# Recognizing a charged helical surface with a nanobody

A helical surface rich in glutamate and aspartate poses a problem of compensation. Its carboxylates are well solvated, and a binder that covers them must make up for the water it displaces, while also accommodating the amides, threonines, arginines and small nonpolar groups between them. The target here, a tetracycline repressor SlmA-like C-terminal domain-containing protein, presents such a surface to a nanobody of 116 residues.

Target sequence: MTTAAAELETEVRRLRIRIISLTTAQLDEAAPPAASRRAAIREALTEFSQVGSEARPVPELADQNLADQVVVLLEHGLRSARTLPEPDRENRIDTLTEAAVRLRRTLA

Starting nanobody: QLQLVESGGGLVQAGGSMRLSCAASGTTLSSRAGWHRQAPGKQRELVAKIRVLGTDYDDSVKGRFTISRDNTKNTVYLQMNSLKVEDTAVYYCAAVLRSPPDAIYWGQGTQVTVSS

Predicted starting complex, target first:
Amino acid sequence: MTTAAAELETEVRRLRIRIISLTTAQLDEAAPPAASRRAAIREALTEFSQVGSEARPVPELADQNLADQVVVLLEHGLRSARTLPEPDRENRIDTLTEAAVRLRRTLA
Amino acid sequence: QLQLVESGGGLVQAGGSMRLSCAASGTTLSSRAGWHRQAPGKQRELVAKIRVLGTDYDDSVKGRFTISRDNTKNTVYLQMNSLKVEDTAVYYCAAVLRSPPDAIYWGQGTQVTVSS
């Protein structure tokens, strides 16, 4: 496992833990620049899909699915990066990590 | 439209120091940027890179070169100390935008020549 891949896997784990800990009220709270933590997560899911899943539409599911959706899209994006030659492989992984870190900081 | 402008290159004696700058205009850079170099007859190679969770250096420059970023100036720097003749190359700034994501943008390069 490369350093870039390990960093992304760590961020996936951190995001999962953070999102499952949020109550409905906490998801409703404003998280600038997003209107709410829920909105921030859904915007990030769209970004993960744009980078790693060819912008496939992300279904809008109930709150209890948000953490799983984050995990699925980021892990799929990591797998998609493995099909690329360097430097594009590392760049895609780092792009996903940057988006994941930005979400984690917004959810803090 | 993104433009990357490198500056600071030139001629320097071995043992000397030089700082390269890469200023971005047209849009805001992501947190990630780097410097690569290409010596005559060689392929372009990584020198230093700011990643989202750390900084990478080629082994040949560790302890001598430092990459940094000034977010207020939208500028990336490469501080090069203890320069050696083998550091002679064209140095390229590389940057990534948030939108569109996943694309690497390159500057036009600046020549660094280290004389003995």

All structures and binding outcomes here are computed predictions, and none is an experimental measurement. Numbering runs sequentially along each chain and follows no antibody convention. Each design makes replacements in the binder and is compared with the working design, the best so far, which at first is the starting nanobody.

## CDR1 and the CDR3 loop

The first design is Arg32→Asn + Arg98→Asp. In CDR1, Arg32 hydrogen-bonds to target Asn91 and Thr95, lies against Asp94 and Thr95, and forms a salt bridge with Glu98. In CDR3, Arg98 rests against the like-charged target Arg102. Under these replacements, predicted affinity goes down. Asn32 reaches target Asp94 and Glu98 but supplies no salt bridge, while Asp98 trades one repulsion for another, beside target Glu98. Either change may be responsible.

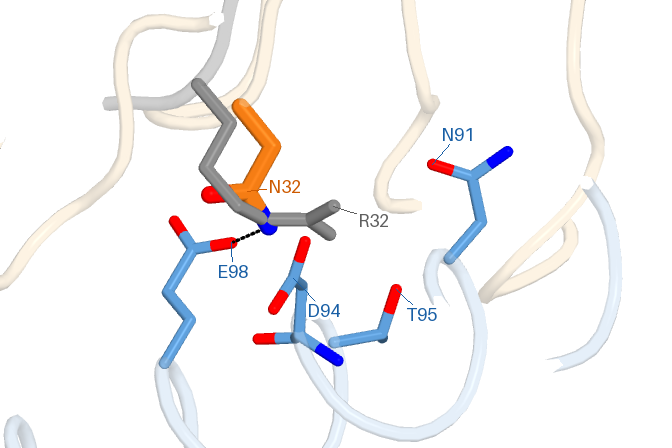
Arg32→Asn beside target Asn91, Asp94, Thr95 and Glu98, with the old side chain gray, the new one orange and target residues blue. The close-ups each come from a single predicted structure, whose polar contacts are dashed; only those that persist from model to model count as bonds in the text.

Pro100→Leu changes a CDR3 residue with no persistent target contact. The replacement renders the binder stickier toward the target in the prediction. Leu100 settles against target Gln50 and Val51, probably burying surface that proline leaves exposed, although a freer backbone may also help. Leu100 is carried forward.

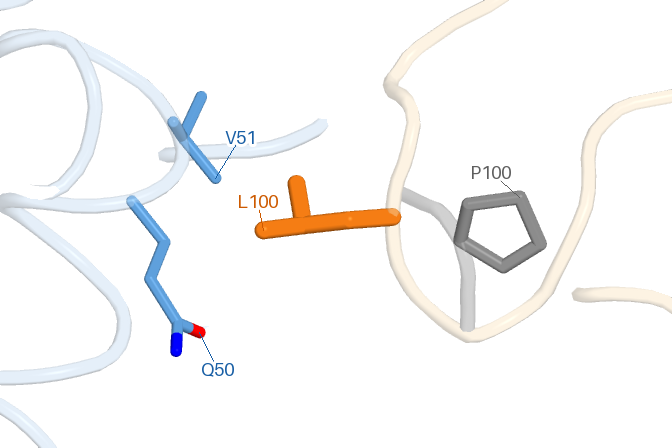
Pro100→Leu with target Gln50 and Val51.

Asp102→Gly removes a CDR3 side chain that pairs with target Arg92 and touches Thr95. Against the working design, predicted binding is weaker. The backbone hydrogen bond to target Asn91 survives, but glycine offers nothing in place of the side-chain contacts, a plausible cost in this setting.

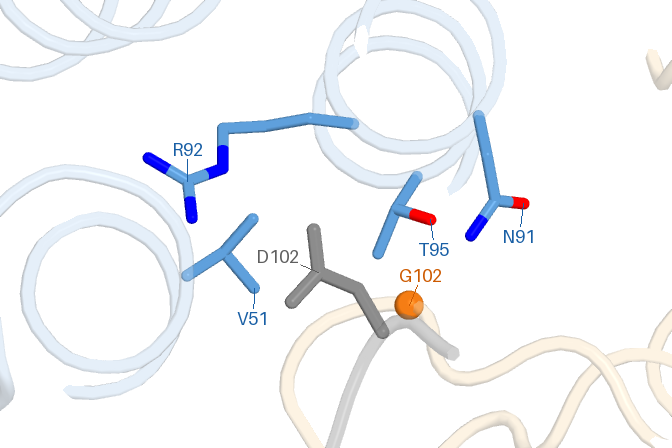
Asp102→Gly with target Val51, Asn91, Arg92 and Thr95.

Arg32→Tyr + Val96→Thr alters the arginine that spans target Asn91 to Glu98, along with a CDR3 valine that grazes Asn91. This variant is predicted to bind far less avidly than the working design. It cannot be placed reliably on the target, so neither new contacts nor individual blame can be assigned.

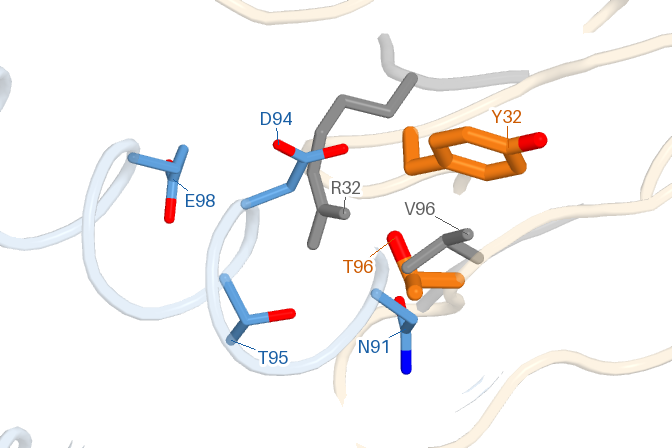
Arg32→Tyr + Val96→Thr with target Asn91, Asp94, Thr95 and Glu98.

Ser99→Gly + Pro101→Gln changes the residues flanking binder Leu100, neither of which consistently touches the target. Following these replacements, the target is expected to be bound less well. The new residues make no lasting contact either, and Leu100 loses target Gln50. Adding glycine while removing proline may loosen the loop that presents the leucine.

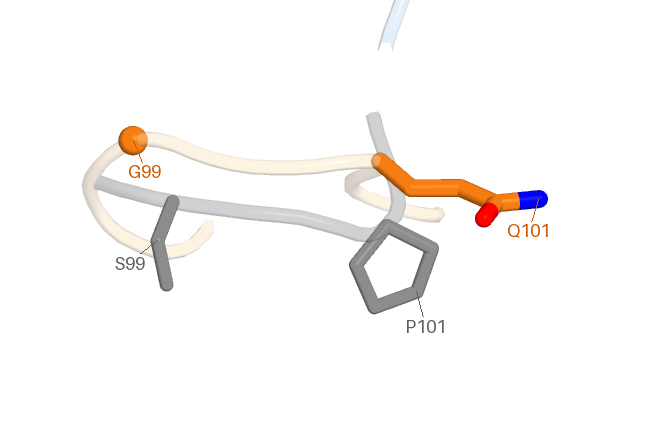
Ser99→Gly + Pro101→Gln, with no target residue near enough to be drawn.

## CDR1 and its neighbors along the acidic face

Arg32→Tyr + Arg51→Lys changes both the CDR1 partner of target Glu98 and a CDR2 arginine that touches target Ala4 and forms salt bridges with Glu7 and Asp94. Under this pair, computed affinity falls sharply. Tyr32 only brushes target Asn91 and Asp94, and Lys51 keeps just the bridge to Glu7. A rigid, neutral ring seems a poor match for the polar groups around position 32, though its effect is not isolated.

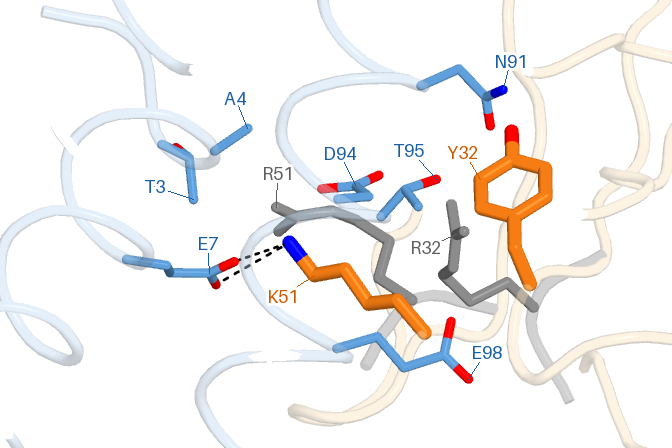
Arg32→Tyr + Arg51→Lys with target Glu7, Asn91, Asp94, Thr95 and Glu98.

Arg32→Asn + Asp102→Gly replaces the salt-bridge partners of target Glu98 and Arg92, respectively. The pair leaves the modelled binder about as sticky as before. Asn32 bonds to the backbone of target Asp94, Gly102 keeps its backbone bond to Asn91, and binder Ser31 engages target Glu98 through both backbone and side chain. Ser31 may compensate, but the contacts do not fully explain why the pair is tolerated when Gly102 alone is not. The working design stays as it is.

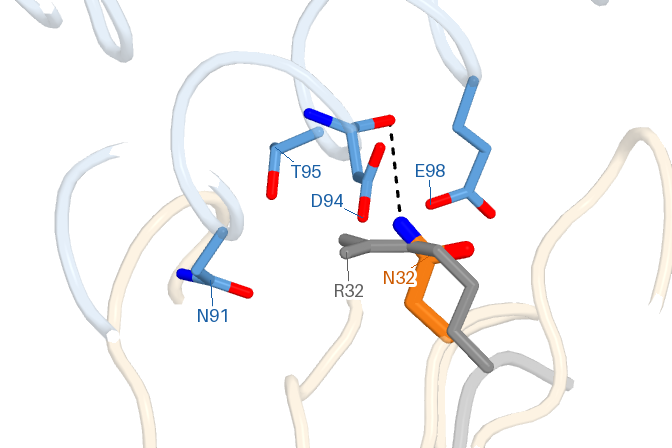
Arg32→Asn with target Asn91, Asp94, Thr95 and Glu98.

## The flanks of CDR3

Ile104→Asp puts a carboxylate where isoleucine rests on target Pro87 and Asn91. Relative to the working design, computed binding is weaker. Asp104 scarcely reaches Asn91, and binder Leu100 loses target Gln50 and Val51. Lost nonpolar packing is a likely cause, and nearby target Asp88 may make a negative charge unwelcome.

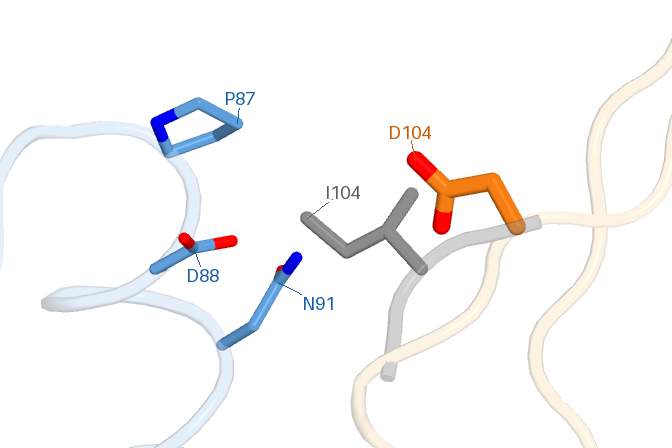
Ile104→Asp with target Pro87, Asp88 and Asn91.

Leu97→Tyr enlarges a CDR3 residue that has no regular partner on the target. The variant is expected to bind less avidly than the working design. Tyr97 finds no partner either, but binder Asp102 loses its backbone bond to target Asn91, and Ile104 parts from target Pro87. The ring may act indirectly, by reshaping the loop.

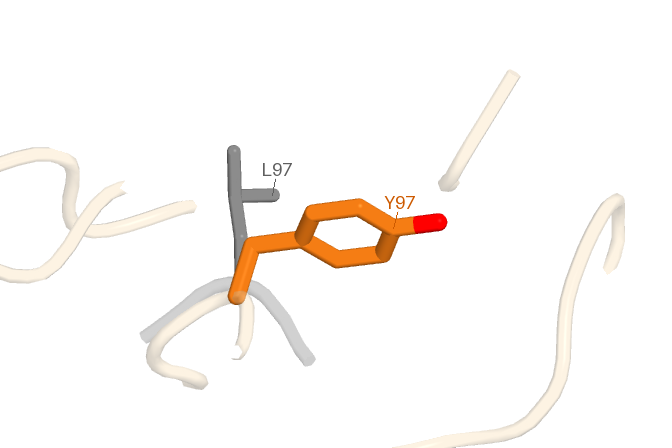
Leu97→Tyr, with no target residue close enough to be shown.

## CDR2 and the adjoining loops

Arg32→Glu + Leu53→Val reverses the charge facing target Asp94 and Glu98 and shortens a CDR2 leucine that touches target Glu7. Following these replacements, the target is predicted to be bound far less well. No dependable bound arrangement emerges. Repulsion between Glu32 and the target's carboxylates is a reasonable inference, but Val53 may contribute.

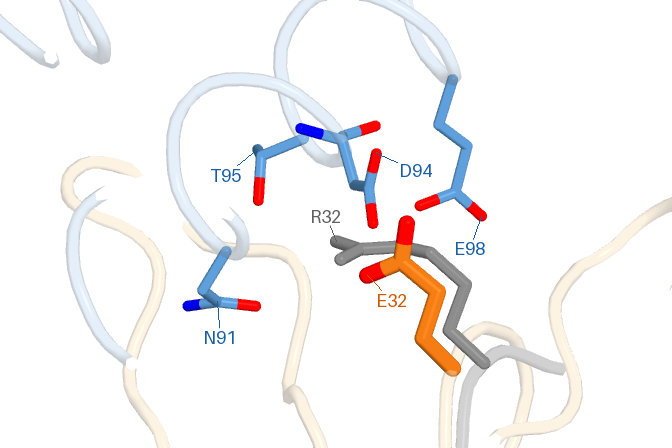
Arg32→Glu, laid onto the earlier design's pose, with target Asn91, Asp94, Thr95 and Glu98.

Leu53→Tyr enlarges the same leucine beside target Glu7. Under this replacement, predicted affinity holds roughly steady. Tyr53 lies against target Glu7, Glu11, Thr97 and Val101 and hydrogen-bonds to Glu11 and Arg104. Meanwhile binder Val52 loses target Val101, and Leu100 loses target Gln50 and Val51. Gains at one edge may be cancelled by losses elsewhere, and Leu53 is retained.

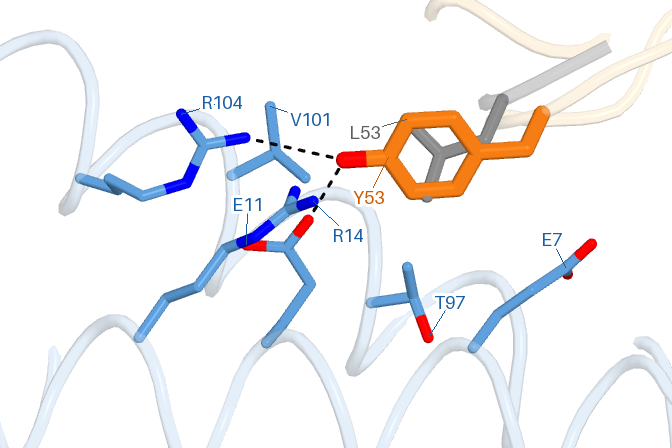
Leu53→Tyr with target Glu7, Glu11, Thr97, Val101 and Arg104.

Arg51→Lys + Asp102→Trp changes CDR2 and CDR3 together. Arg51 contacts target Ala4, Glu7 and Asp94, while the Asp102 side chain meets target Arg92 and Thr95. The pair makes the binder stickier in the prediction. Lys51 bridges to Glu7 alone. Trp102 gives up the Arg92 salt bridge but spreads over target Glu47, Gln50, Val51 and Thr95, keeping the backbone bond to Asn91. Burial of the broad indole plausibly helps, although this comparison cannot divide the credit. Both replacements join Leu100 in the working design.

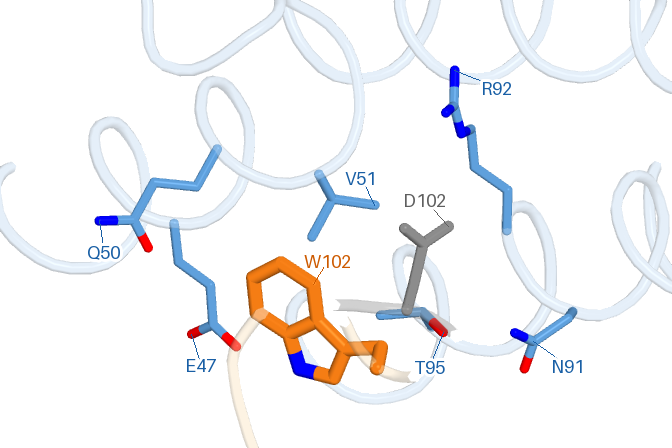
Asp102→Trp with target Glu47, Gln50, Val51, Asn91, Arg92 and Thr95.

Arg32→Ser + Val52→Leu shortens the arginine lying along target Asn91 to Glu98 and enlarges a CDR2 valine that sits on target Glu98 and Val101. This variant is predicted to bind far less avidly than the working design. Its position on the target is uncertain, so lost polar bonds and crowding by leucine remain conjectures.

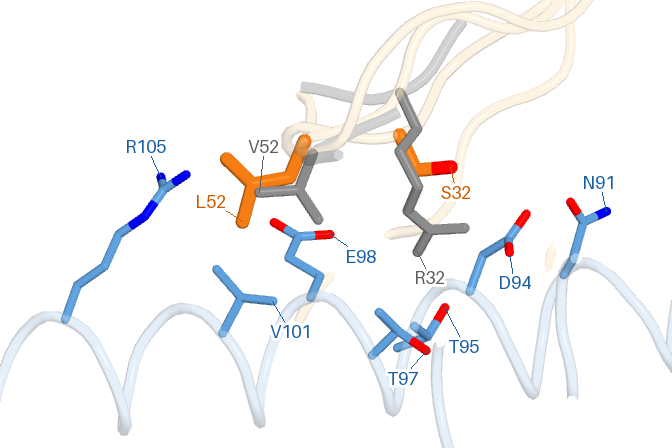
Arg32→Ser + Val52→Leu with target Asn91, Asp94, Thr95, Glu98 and Val101.

Lys51→Arg restores the original residue opposite target Glu7 while keeping Trp102. Compared with the working design, modelled binding is weaker. Arg51 regains target Ala4 and Asp94, but binder Lys49 loses its own salt bridge to Asp94, and Leu100 leaves target Gln50. Lysine is thus preferred in this background, perhaps because it leaves Asp94 available to Lys49.

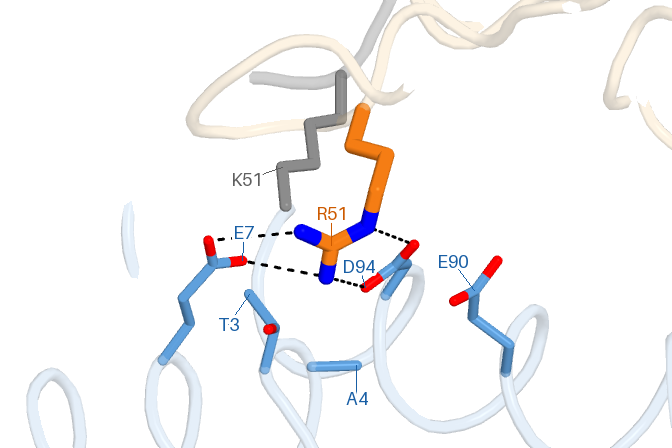
Lys51→Arg with target Thr3, Ala4, Glu7, Glu90 and Asp94.

## The central helix and its margins

Arg32→His substitutes an imidazole for the group that bonds to target Asn91, Thr95 and Glu98. Following this replacement, the target is expected to be bound far less well. His32 still hydrogen-bonds to Asn91 and Thr95, but the Glu98 salt bridge disappears, as does the backbone bond from binder Trp102 to target Asn91. A shorter, mostly neutral ring apparently cannot stand in for arginine, and may disturb the neighboring loop.

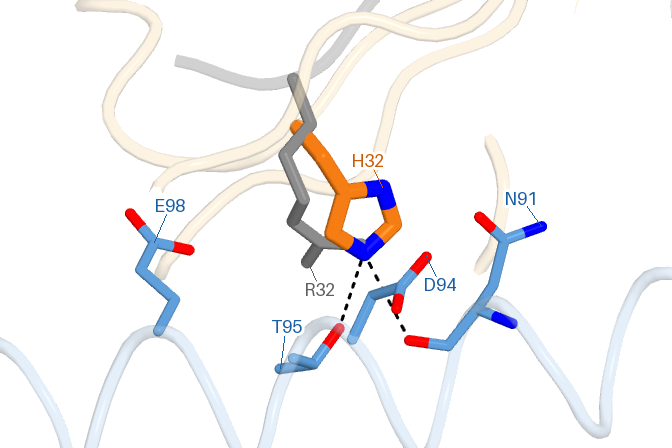
Arg32→His with target Asn91, Asp94, Thr95 and Glu98.

Arg32→Thr + Ile104→Asn changes that same arginine and the isoleucine covering target Pro87 and Asn91. Under the pair, predicted affinity drops steeply. Thr32 hydrogen-bonds to target Glu98 and Asn104 to target Asn91, but the Pro87 contact and binder Trp102's backbone bond are lost. The new neutral bonds seem too little to repay the missing charge and packing.

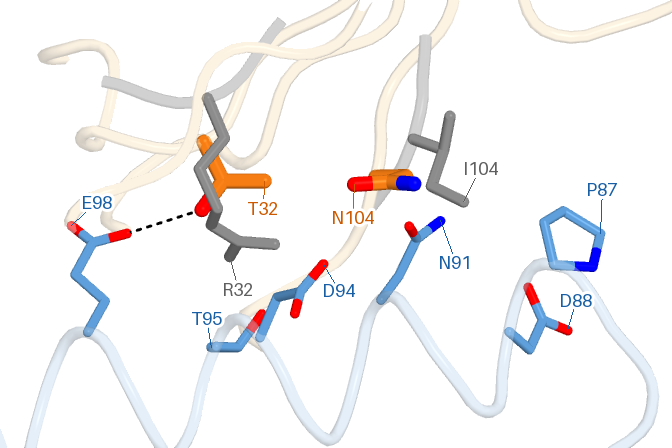
Arg32→Thr + Ile104→Asn with target Pro87, Asp88, Asn91, Asp94, Thr95 and Glu98.

Arg32→Asn, now alone, replaces the side chain running from target Asn91 to Glu98. It renders the modelled binder less sticky. Asn32 lies against target Asp94 and bonds to its backbone, while binder Ser31 closes on target Glu98. These contacts, with Trp102's backbone bond preserved, may explain why the penalty is milder than with histidine.

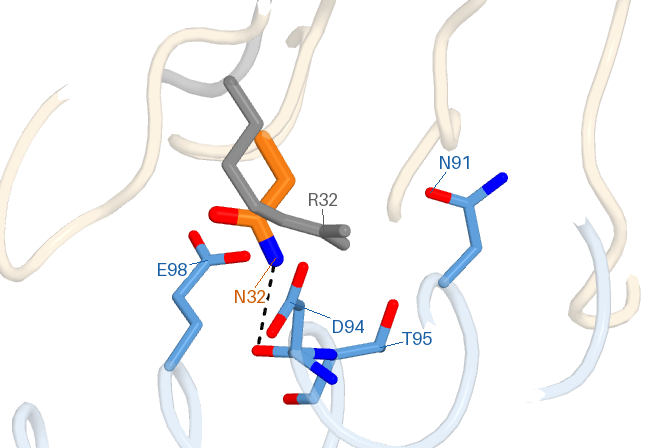
Arg32→Asn with target Asn91, Asp94, Thr95 and Glu98.

Arg32→Leu + Lys51→Ser removes the positive charges paired with target Glu98 and Glu7. Against the working design, predicted binding is far weaker. No trustworthy complex is available to inspect, but leaving those carboplexes of charge without their partners is a plausible cause.

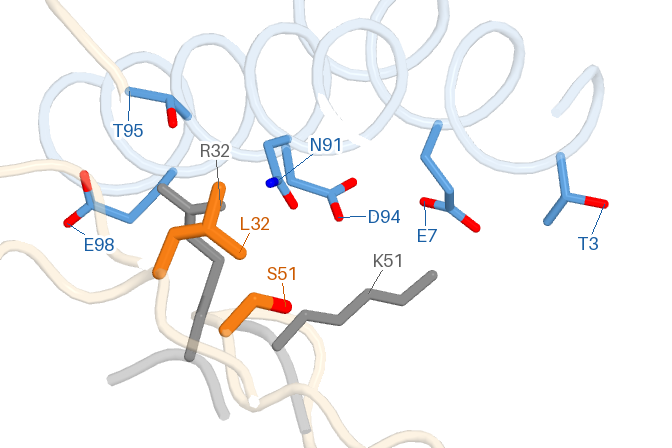
Arg32→Leu + Lys51→Ser with target Glu7, Asn91, Asp94, Thr95 and Glu98.

Leu53→Val shortens a side chain that now touches target Glu7, Thr97 and Val101. The variant is expected to bind less avidly than the working design. Val53 retains only Val101, which suggests that the position needs the reach that leucine and tyrosine both provide.

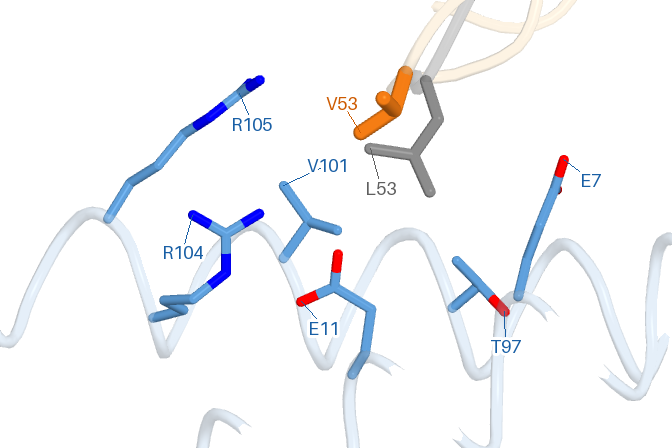
Leu53→Val with target Glu7, Glu11, Thr97, Val101, Arg104 and Arg105.

## The interface as a whole

The best design overall carries Arg51→Lys + Pro100→Leu + Asp102→Trp. It is predicted to bind far better than the starting nanobody, and its interface is modelled with confidence.

Final nanobody: QLQLVESGGGLVQAGGSMRLSCAASGTTLSSRAGWHRQAPGKQRELVAKIKVLGTDYDDSVKGRFTISRDNTKNTVYLQMNSLKVEDTAVYYCAAVLRSLPWAIYWGQGTQVTVSS

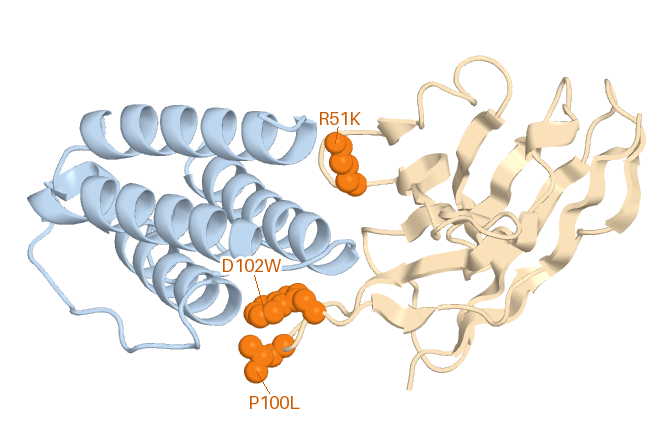
The final complex, with the target pale blue, the binder pale orange and side chains that differ from the start as orange spheres.

The predictions favor positive charges placed against the target's carboxylates. Binder Arg32 is central, combining a salt bridge to target Glu98 with hydrogen bonds to Asn91 and Thr95. Binder Lys49 serves target Glu90 and Asp94, and Lys51, preferred to arginine when Trp102 is present, serves target Glu7.

Around these charges, the predictions favor nonpolar side chains with enough reach. Binder Val52 and Leu53 cover the region around target Val101, Leu100 and Trp102 cover the patch around target Gln50, and Ile104 rests on target Pro87 and Asn91. The backbone of binder position 102 also hydrogen-bonds to that asparagine.

They disfavor replacing Arg32, where only asparagine paired with Gly102 breaks even, as well as shortening Leu53 or putting a carboxylate at position 104. They also argue for care with CDR3 residues that have no steady target contact, since these may position the ones that do. Additional contacts at one residue, as with Tyr53 or Arg51, need not raise predicted affinity when others are lost elsewhere.